The target is a STAS domain-containing protein from Planctomycetales.

Target sequence: MADYKRFNVDVTEGVTVIRPVDKELSDLVLQDELHEELMRFLVDEKPQKLVINFGTVEYCTTGIINSLLSVKKRVIAADGRFKMCCLTQHVHDAFRALNLEGTVFEVFPTEADAFASFG

Starting nanobody (VHH), numbered sequentially along the chain: QVQLVESGGGLVQVGGSLRLSCVVSGSVFNILLWGWYRQAPGKRREMVADIISDGFTEYAGSVKGRFTISRDNAKKTSYLQMNNVKPEDTGVYYCRLITLGNYWGQGTQVTVSS

Predicted complex (target, then binder):
């Protein structure tokens, strides 16, 4: 599995978990690197059960939301399942304001909840 | 003030085709997603198709291969081409736009008759 600068990857019981490492994804260079690495990850690993644990991320831009949409659509197009968990308060507020939770993204309070939902 | 207006609904025979349009008025930028949803009587509103800014699409399994979503952001418009329609496609079709806000249209009725 390739090393990534913008996130850590863990695979447990067939579930792939991506954990971004940056608390503030407001820098355009960081946003572009995260997006590019996520797209490369999807091409290389083709995960069938993917969780992004957003628990480190305290600030979310529309650029990051666009990257998450890109991830979801590609996972679904490859017949995979995509979930998110652990949104911090400010990120969760942005998701609610755009009505993304439950209509676009499956969002869970914890990794354990996300894992159980595959079951 | 952002407002979505659907058009193109109506009566269509089984196996026929219909094209729905959704036009947004007002200032809109950073369009993240266009969506089409539908609601049959007594059922919850369900996603039919959506398209994101990079052109990637998603379809409900029941319409895949028969319906095509597209958009023209310069004209502030999304389209849903409905081909080979079936009785189960009957319902009120709503367009959705996600930008800096989340917006819904008022709905347009599609009725599939034999």
């Amino acid at each position: 599995m390739a090393d990534y600068k913008r996130f850590n990857v863990d695979v447990t019981e067939g579930v792939t978990v991506i954990r971004p490492v940056d608390k503030e994804l407001s820098d355009l260079v960081l946003q572009d690197e995260l997006h590019e690495e996520l797209m490369r990850f999807l091409v290389d690993e083709k995960p069938q059960k993917l969780v992004i644990n957003f628990g480190t991320v305290e600030y979310c831009t529309t650029g990051i939301i666009n990257s998450l949409l890109s991830v979801k659509k590609r996972v679904i197009a490859a017949d995979g399942r995509f979930k998110m968990c652990c949104l911090t308060q400010h990120v969760h507020d942005a998701f609610r304001a755009l009505n993304l939770e439950g209509t676009v993204f499956e969002v869970f309070p914890t990794e354990a909840d996300a894992f159980a939902s595959f079951g | 003030q952002v407002q979505l207006v659907e058009s193109g609904g109506g009566l269509v025979q089984v196996g026929g085709s219909l094209r729905l349009s959704c036009v947004v008025s007002g200032s809109v930028f950073n369009i993240l997603l266009w969506g089409w949803y539908r609601q049959a009587p007594g059922k919850r509103r369900e996603m039919v198709a959506d398209i994101i800014s990079d052109g990637f699409t998603e379809y409900a399994g029941s319409v895949k291969g028969r319906f095509t979503i597209s958009r023209d952001n310069a004209k502030k418009t999304s389209y849903l081409q409905m081909n080979n329609v079936k009785p189960e496609d009957t319902g009120v079709y709503y367009c959705r736009l996600i930008t800096l806000g989340n917006y819904w249209g008022q709905g347009t009725q599609v009725t599939v008759s034999s």

All structures and outcomes here are computed rather than measured, with each effect judged by how a predicted interface scores.

Round 1. What does p.Leu100Asp, in the binder's CDR3, do to the starting design?

Result: Computed binding goes up sharply, and this variant becomes the reference. Leu100 only grazes target Thr62 and Leu98, and Asp100 grazes Leu98 alone. Replacing a poorly buried hydrophobic side chain with one suited to water may be favorable, but the contacts do not explain so large a gain.

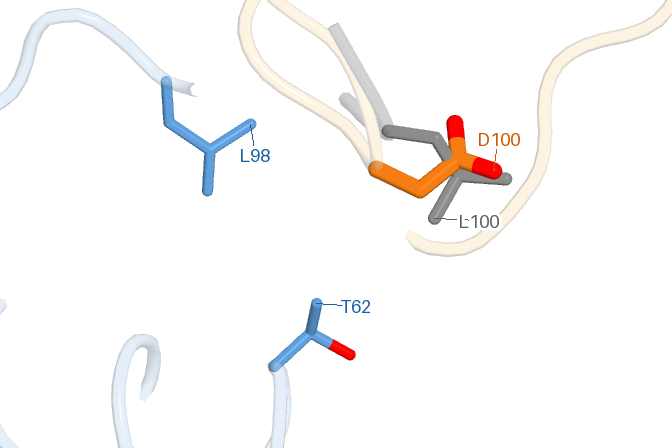
The p.Leu100Asp site beside target Thr62 and Leu98, with the old side chain gray, the new one orange and target residues blue. Here and below, any dashes link polar atoms that lie close in one sampled model; a bond that most other predictions lack is treated as absent in the text.

Round 2. How does the neighboring CDR3 mutation p.Thr99Ala compare with the reference?

Result: The two are about level by the score, so the reference stays. Thr99 brushes target Thr62 and Leu98, while Ala99 brushes only Leu98. Elsewhere, binder Asn30 and Leu32 settle against target Thr62 and binder Ile98 against target Leu100, while binder Arg96 loses a hydrogen bond to the backbone of target Leu98. These shifts either balance or matter little.

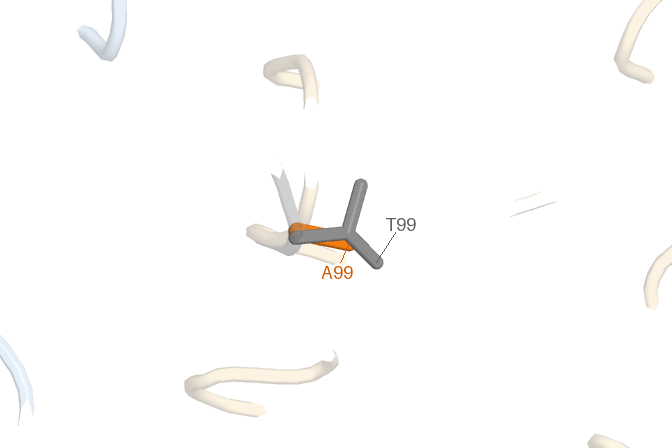
The p.Thr99Ala site, with no target residue near enough to be drawn.

Round 3. What follows from p.Phe56Met in CDR2?

Result: Computed binding hardly moves, and the mutation is not kept. Phe56 lies against Lys73, Arg74 and Ala77 on a helical part of the target. Met56 retains the first two contacts, and binder Arg96 again loses its bond to target Leu98. Lysine and arginine have long hydrocarbon stems, which a flexible nonpolar chain can apparently cover about as well as a ring.

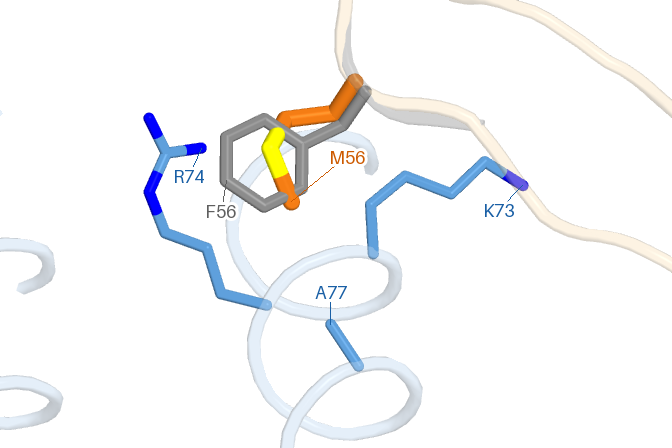
The p.Phe56Met site with target Lys73, Arg74 and Ala77.

Round 4. How does the binder fare with p.Asp50Glu in CDR2?

Result: The variant is inferior by the score and is dropped. Both Asp50 and Glu50 form a salt bridge with target Lys73, so no lost contact accounts for the decline. Glutamate's extra methylene may make the same pairing harder to fit.

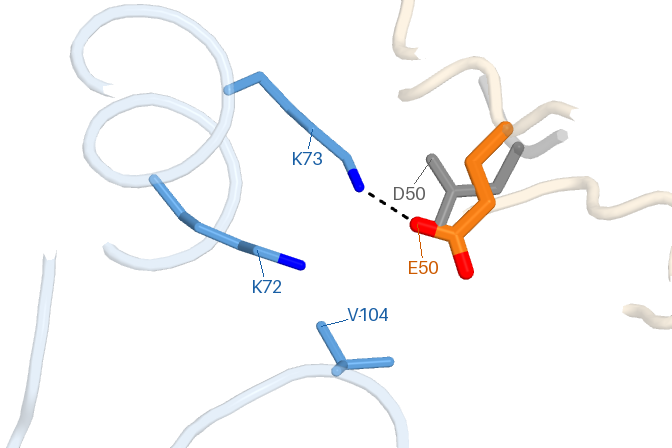
The p.Asp50Glu site with target Lys72, Lys73 and Val104.

Round 5. What is the effect of p.Phe56Trp in CDR2?

Result: It is expected neither to help nor to hurt appreciably, and Phe56 stays. Tryptophan rests on the same target residues, Lys73, Arg74 and Ala77, while the bond from binder Arg96 to target Leu98 disappears. Taken with methionine, this suggests that the position accepts various large hydrophobic side chains, with no reward for extra bulk.

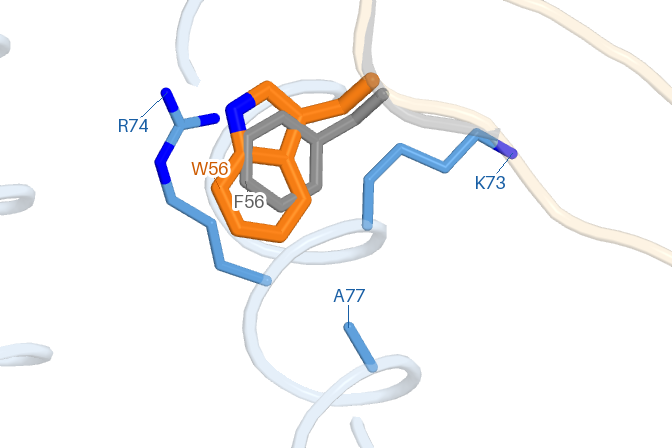
The p.Phe56Trp site with target Lys73, Arg74 and Ala77.

Round 6. What happens with p.Asp54Trp, also in CDR2?

Result: Computed binding goes down steeply, leaving the reference in place. Asp54 makes a hydrogen bond to target Ser70 and a salt bridge with target Arg74. With Trp54, the complex cannot be modelled reliably, so new contacts are unknown. A bulky, uncharged ring is probably a poor substitute for a small carboxylate serving two polar partners.

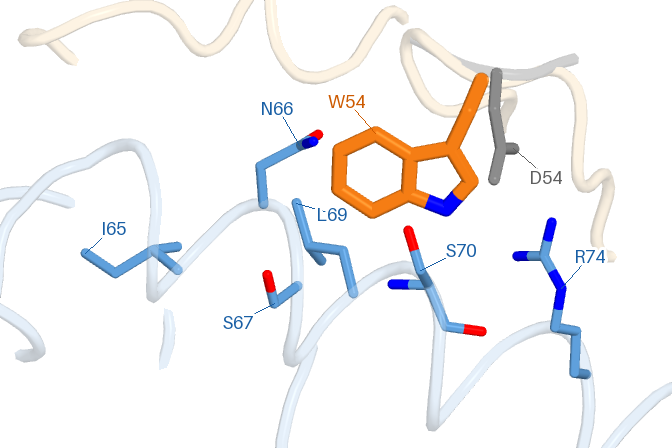
The p.Asp54Trp variant laid onto the earlier design's pose, with target Ile65, Asn66, Ser67, Leu69, Ser70 and Arg74.

Round 7. Where does the CDR3 pair p.Ile98Val + p.Thr99Ala stand against the reference?

Result: The pair is superior by the score, and both mutations enter the new reference. Binder Ile98 skims target Leu98, Leu100 and Val104, whereas the shorter Val98 sits firmly against Leu98. Ala99 again keeps only a light touch on target Leu98. In CDR1, Asn30 gains packing with target Thr62, and Leu32 with Thr62 and Leu69.

Since p.Thr99Ala alone made little difference in round 2, the gain probably depends on valine, either by itself or together with alanine. A smaller hydrophobic side chain may let the loops seat more closely.

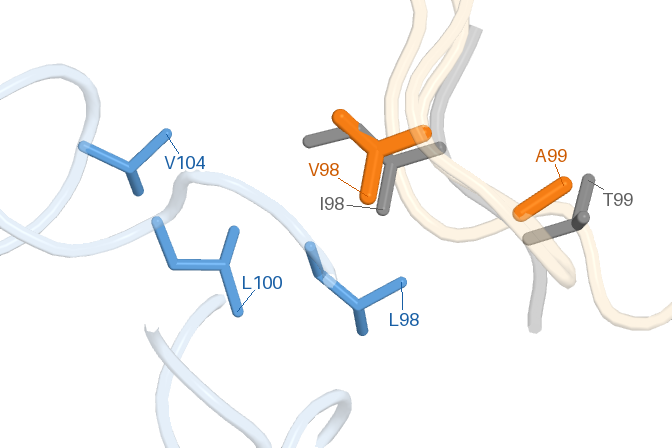
The p.Ile98Val + p.Thr99Ala sites with target Leu98, Leu100 and Val104.

Round 8. What does p.Leu33Val in CDR1 do?

Result: This mutation is expected to hurt greatly and is discarded. Leu33 makes only glancing contact with target Leu69 and Val104, yet the Val33 variant has no dependable predicted pose. Those light contacts do not explain the loss. Leucine may support the binder's loop shape in a way that the shorter, beta-branched valine cannot.

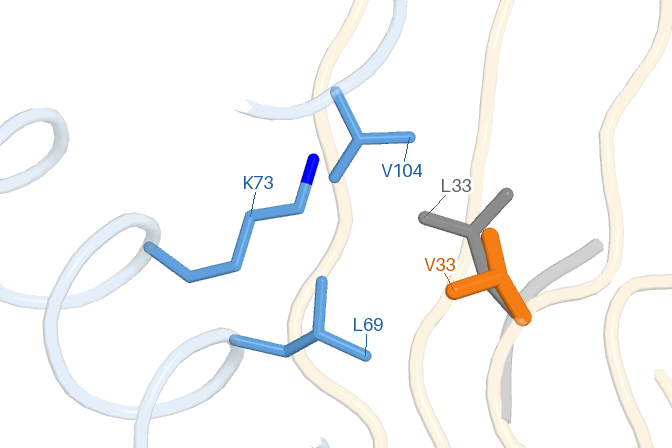
The p.Leu33Val site with target Leu69, Lys73 and Val104.

Round 9. How does p.Asn102Gly in CDR3 affect the design?

Result: Computed binding goes down, so the reference holds. Asn102 nestles against target Leu98 and Asn99, while Gly102, with no side chain, just grazes Ala97 and Leu98. Binder Tyr37 gains a hydrogen bond to the backbone of target Thr103, and binder Val98 gains packing with target Leu100. However, CDR1 gives up the contacts it acquired in round 7. A side chain at 102 seems to help hold the binder in place.

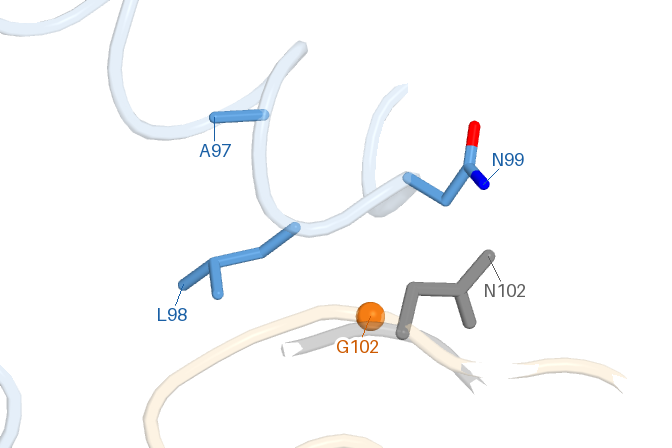
The p.Asn102Gly site with target Ala97, Leu98 and Asn99.

Round 10. What comes of p.Asp50Trp in CDR2?

Result: By the score it is far inferior, and Asp50 remains. Tryptophan cannot reproduce the salt bridge to target Lys73, and no trustworthy pose emerges. As glutamate also fell short despite keeping the charge, the site appears to favor a side chain that is both acidic and short.

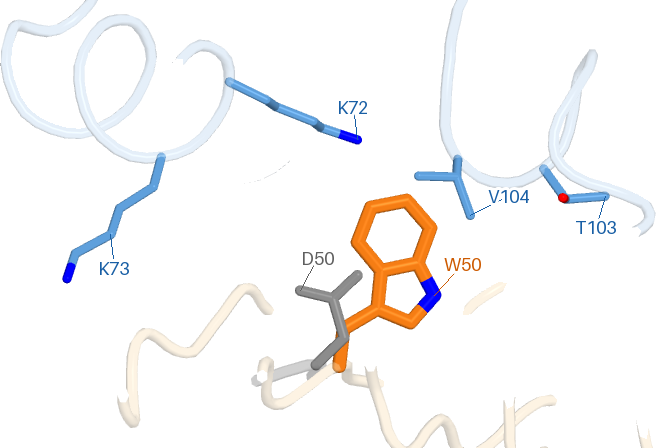
The p.Asp50Trp site with target Lys72, Lys73, Thr103 and Val104.

Round 11. How does p.Asp54Gln in CDR2 measure up?

Result: Computed binding goes down a long way, and the mutation is set aside. Gln54 preserves the hydrogen bond to target Ser70, but its neutral amide cannot form the salt bridge with Arg74. Binder Ser53 also loses its hydrogen bond to target Asn66, and binder Leu32 its packing with target Leu69. Both replacements tried at 54 remove the charge and add size, so either factor could contribute. Polarity alone does not seem to suffice.

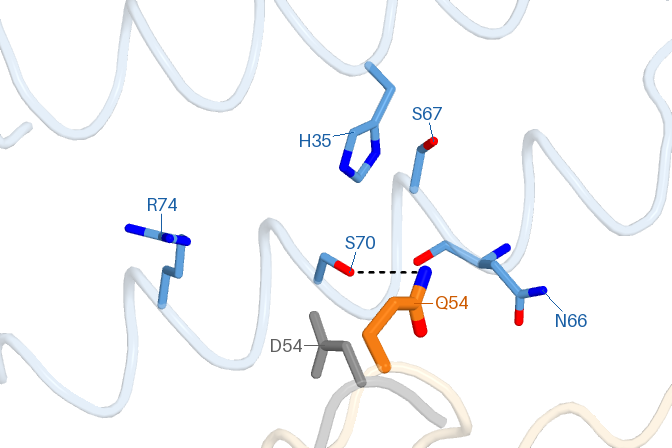
The p.Asp54Gln site with target His35, Asn66, Ser67, Ser70 and Arg74.

Round 12. What is predicted for p.Glu58Asp, on the CDR2 side of the binder?

Result: It is expected to hurt badly, so the reference is unchanged. Glu58 forms salt bridges with target Lys72 and Lys73 and lies against Lys73 and Ile76. Asp58 keeps only the packing with Lys73. Further off, binder Leu32 loses its packing with target Leu69, and binder Arg96 and Val98 lose their hydrogen bond and packing, respectively, with target Leu98. The charge is the same, so reach is the likely problem: position 58 seems to need the longer acid, just as 50 suits the shorter.

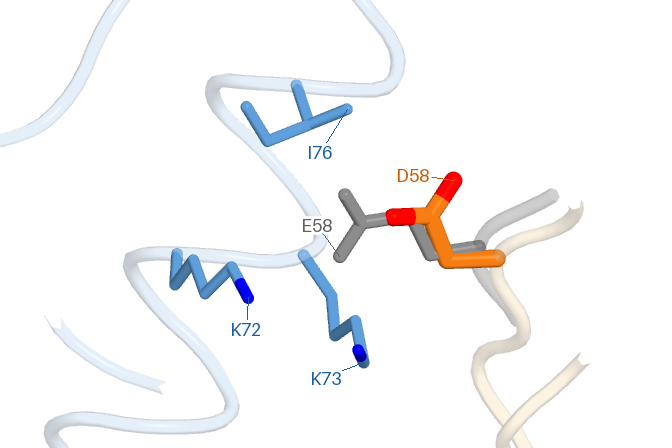
The p.Glu58Asp site with target Lys72, Lys73 and Ile76.

Round 13. What does p.Arg96Ser, at the base of CDR3, change?

Result: The variant is inferior by the score and is not carried forward. Arg96 hydrogen-bonds to target Thr103 and the backbone of Leu98 and Asn99, whereas Ser96 has no lasting contact. New packing joins binder Leu33 to target Val104 and binder Val98 to target Leu100, and binder Asn102 gains a hydrogen bond to target Asn99. CDR1 again loses its round 7 contacts. Serine is probably too short to replace arginine's several hydrogen-bond donors at this target loop.

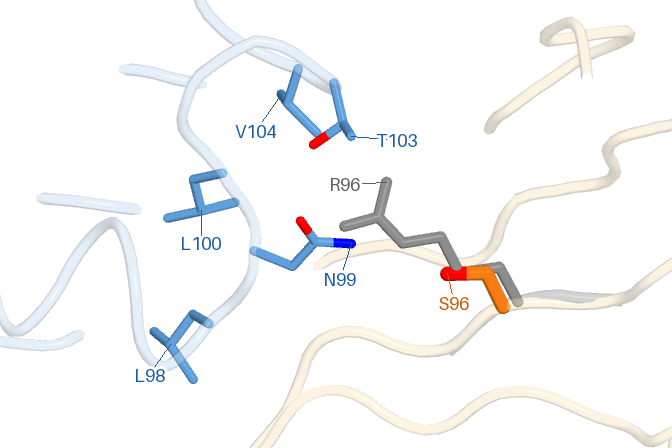
The p.Arg96Ser site with target Leu98, Asn99, Leu100, Thr103 and Val104.

Round 14. How does p.Asn102Asp in CDR3 compare with the reference?

Result: Computed binding goes up, making this the new reference. Similar in shape to asparagine, Asp102 keeps the packing with target Leu98 and Asn99 and adds a hydrogen bond to Asn99. Carboxylates are good hydrogen-bond acceptors, which plausibly explains the gain. Binder Arg96 loses its bond to the backbone of target Leu98, a contact that rounds 2, 3 and 5 also suggest is dispensable.

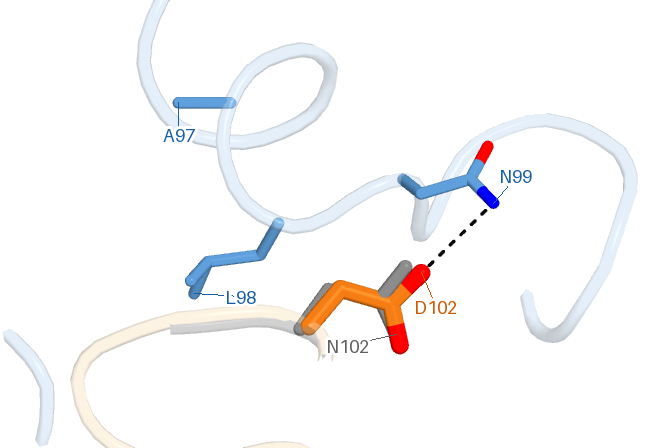
The p.Asn102Asp site with target Ala97, Leu98 and Asn99.

Round 15. What does p.Arg96Ser do now that the reference carries Asp102?

Result: Here it is expected to hurt severely, and Arg96 is retained. In the reference, arginine bonds to target Thr103 and the backbone of Asn99. With serine, the prediction finds no convincing placement for the binder. Arginine thus appears to anchor CDR3 in both backgrounds, though the contacts do not show why the penalty is larger here.

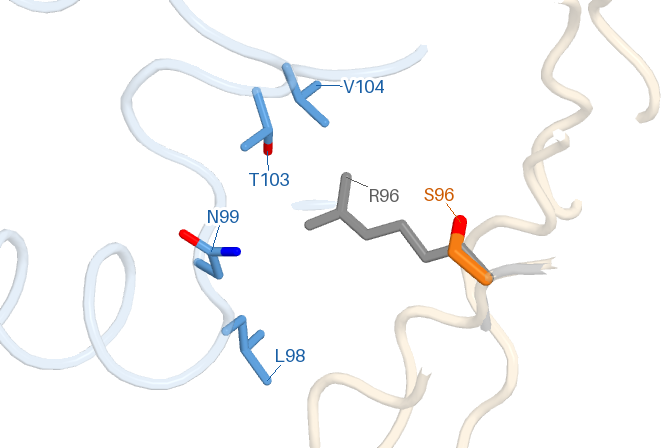
The p.Arg96Ser variant laid onto the earlier design's pose, with target Leu98, Asn99, Thr103 and Val104.

Round 16. What is the outcome of p.Leu32Gln + p.Gly101Asp, in CDR1 and CDR3 respectively?

Result: Computed binding goes down heavily, and neither mutation is kept. Leu32 covers target Thr62, Ile65, Asn66 and Leu69, while Gln32 packs only against Ile65, and binder Asn30 loses target Thr62. Gly101 brushes target Leu98, and Asp101 brushes Ala97 as well. A polar amide may suit this partly hydrophobic patch poorly, and replacing glycine may restrict CDR3. Neither mutation is tested alone, so their shares are unknown.

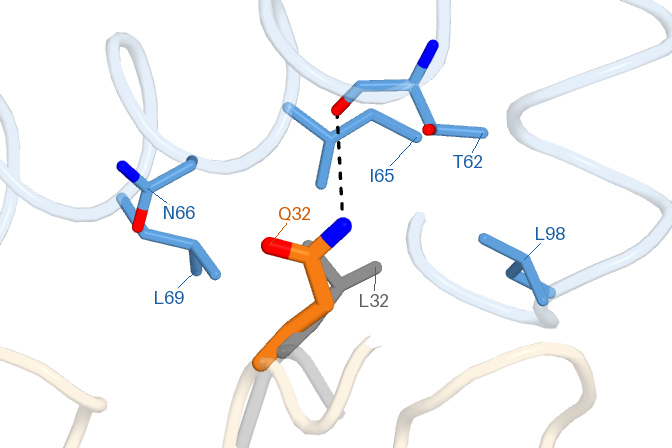
The p.Leu32Gln + p.Gly101Asp variant with target Thr62, Ile65, Asn66, Leu69 and Leu98.

The best design overall is the round 14 reference, carrying p.Ile98Val + p.Thr99Ala + p.Leu100Asp + p.Asn102Asp, all in CDR3. It is far superior to the start by the score, and its interface is predicted with confidence.

Final sequence: QVQLVESGGGLVQVGGSLRLSCVVSGSVFNILLWGWYRQAPGKRREMVADIISDGFTEYAGSVKGRFTISRDNAKKTSYLQMNNVKPEDTGVYYCRLVADGDYWGQGTQVTVSS

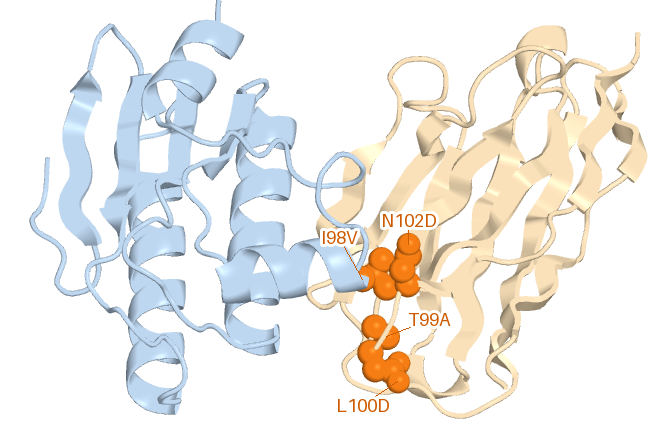
The whole final complex, with the target pale blue, the binder pale orange and side chains that differ from the start as orange spheres.

For the target's basic helical face, the predictions favor acids of the appropriate length: binder Asp50 for target Lys73, Asp54 for Arg74 and Ser70, and Glu58 for Lys72 and Lys73. Binder position 56 accepts phenylalanine, methionine or tryptophan over target Lys73 and Arg74. The favored design also keeps Leu32 against target Thr62, Ile65, Asn66 and Leu69, Ile52 against Leu69, Ser70 and Lys73, and Ser53 bonded to Asn66, although none of these three is tested alone.

Around target Leu98, Asn99 and Thr103, the predictions favor a long hydrogen-bond donor, Arg96, and a compact acceptor, Asp102. They also prefer aspartate to leucine at binder position 100, and the smaller Val98 and Ala99 as a pair. They disfavor removing the CDR2 charges, swapping acid lengths at 50 or 58, trimming Leu33, Arg96 or the side chain at 102, and combining Gln32 with Asp101.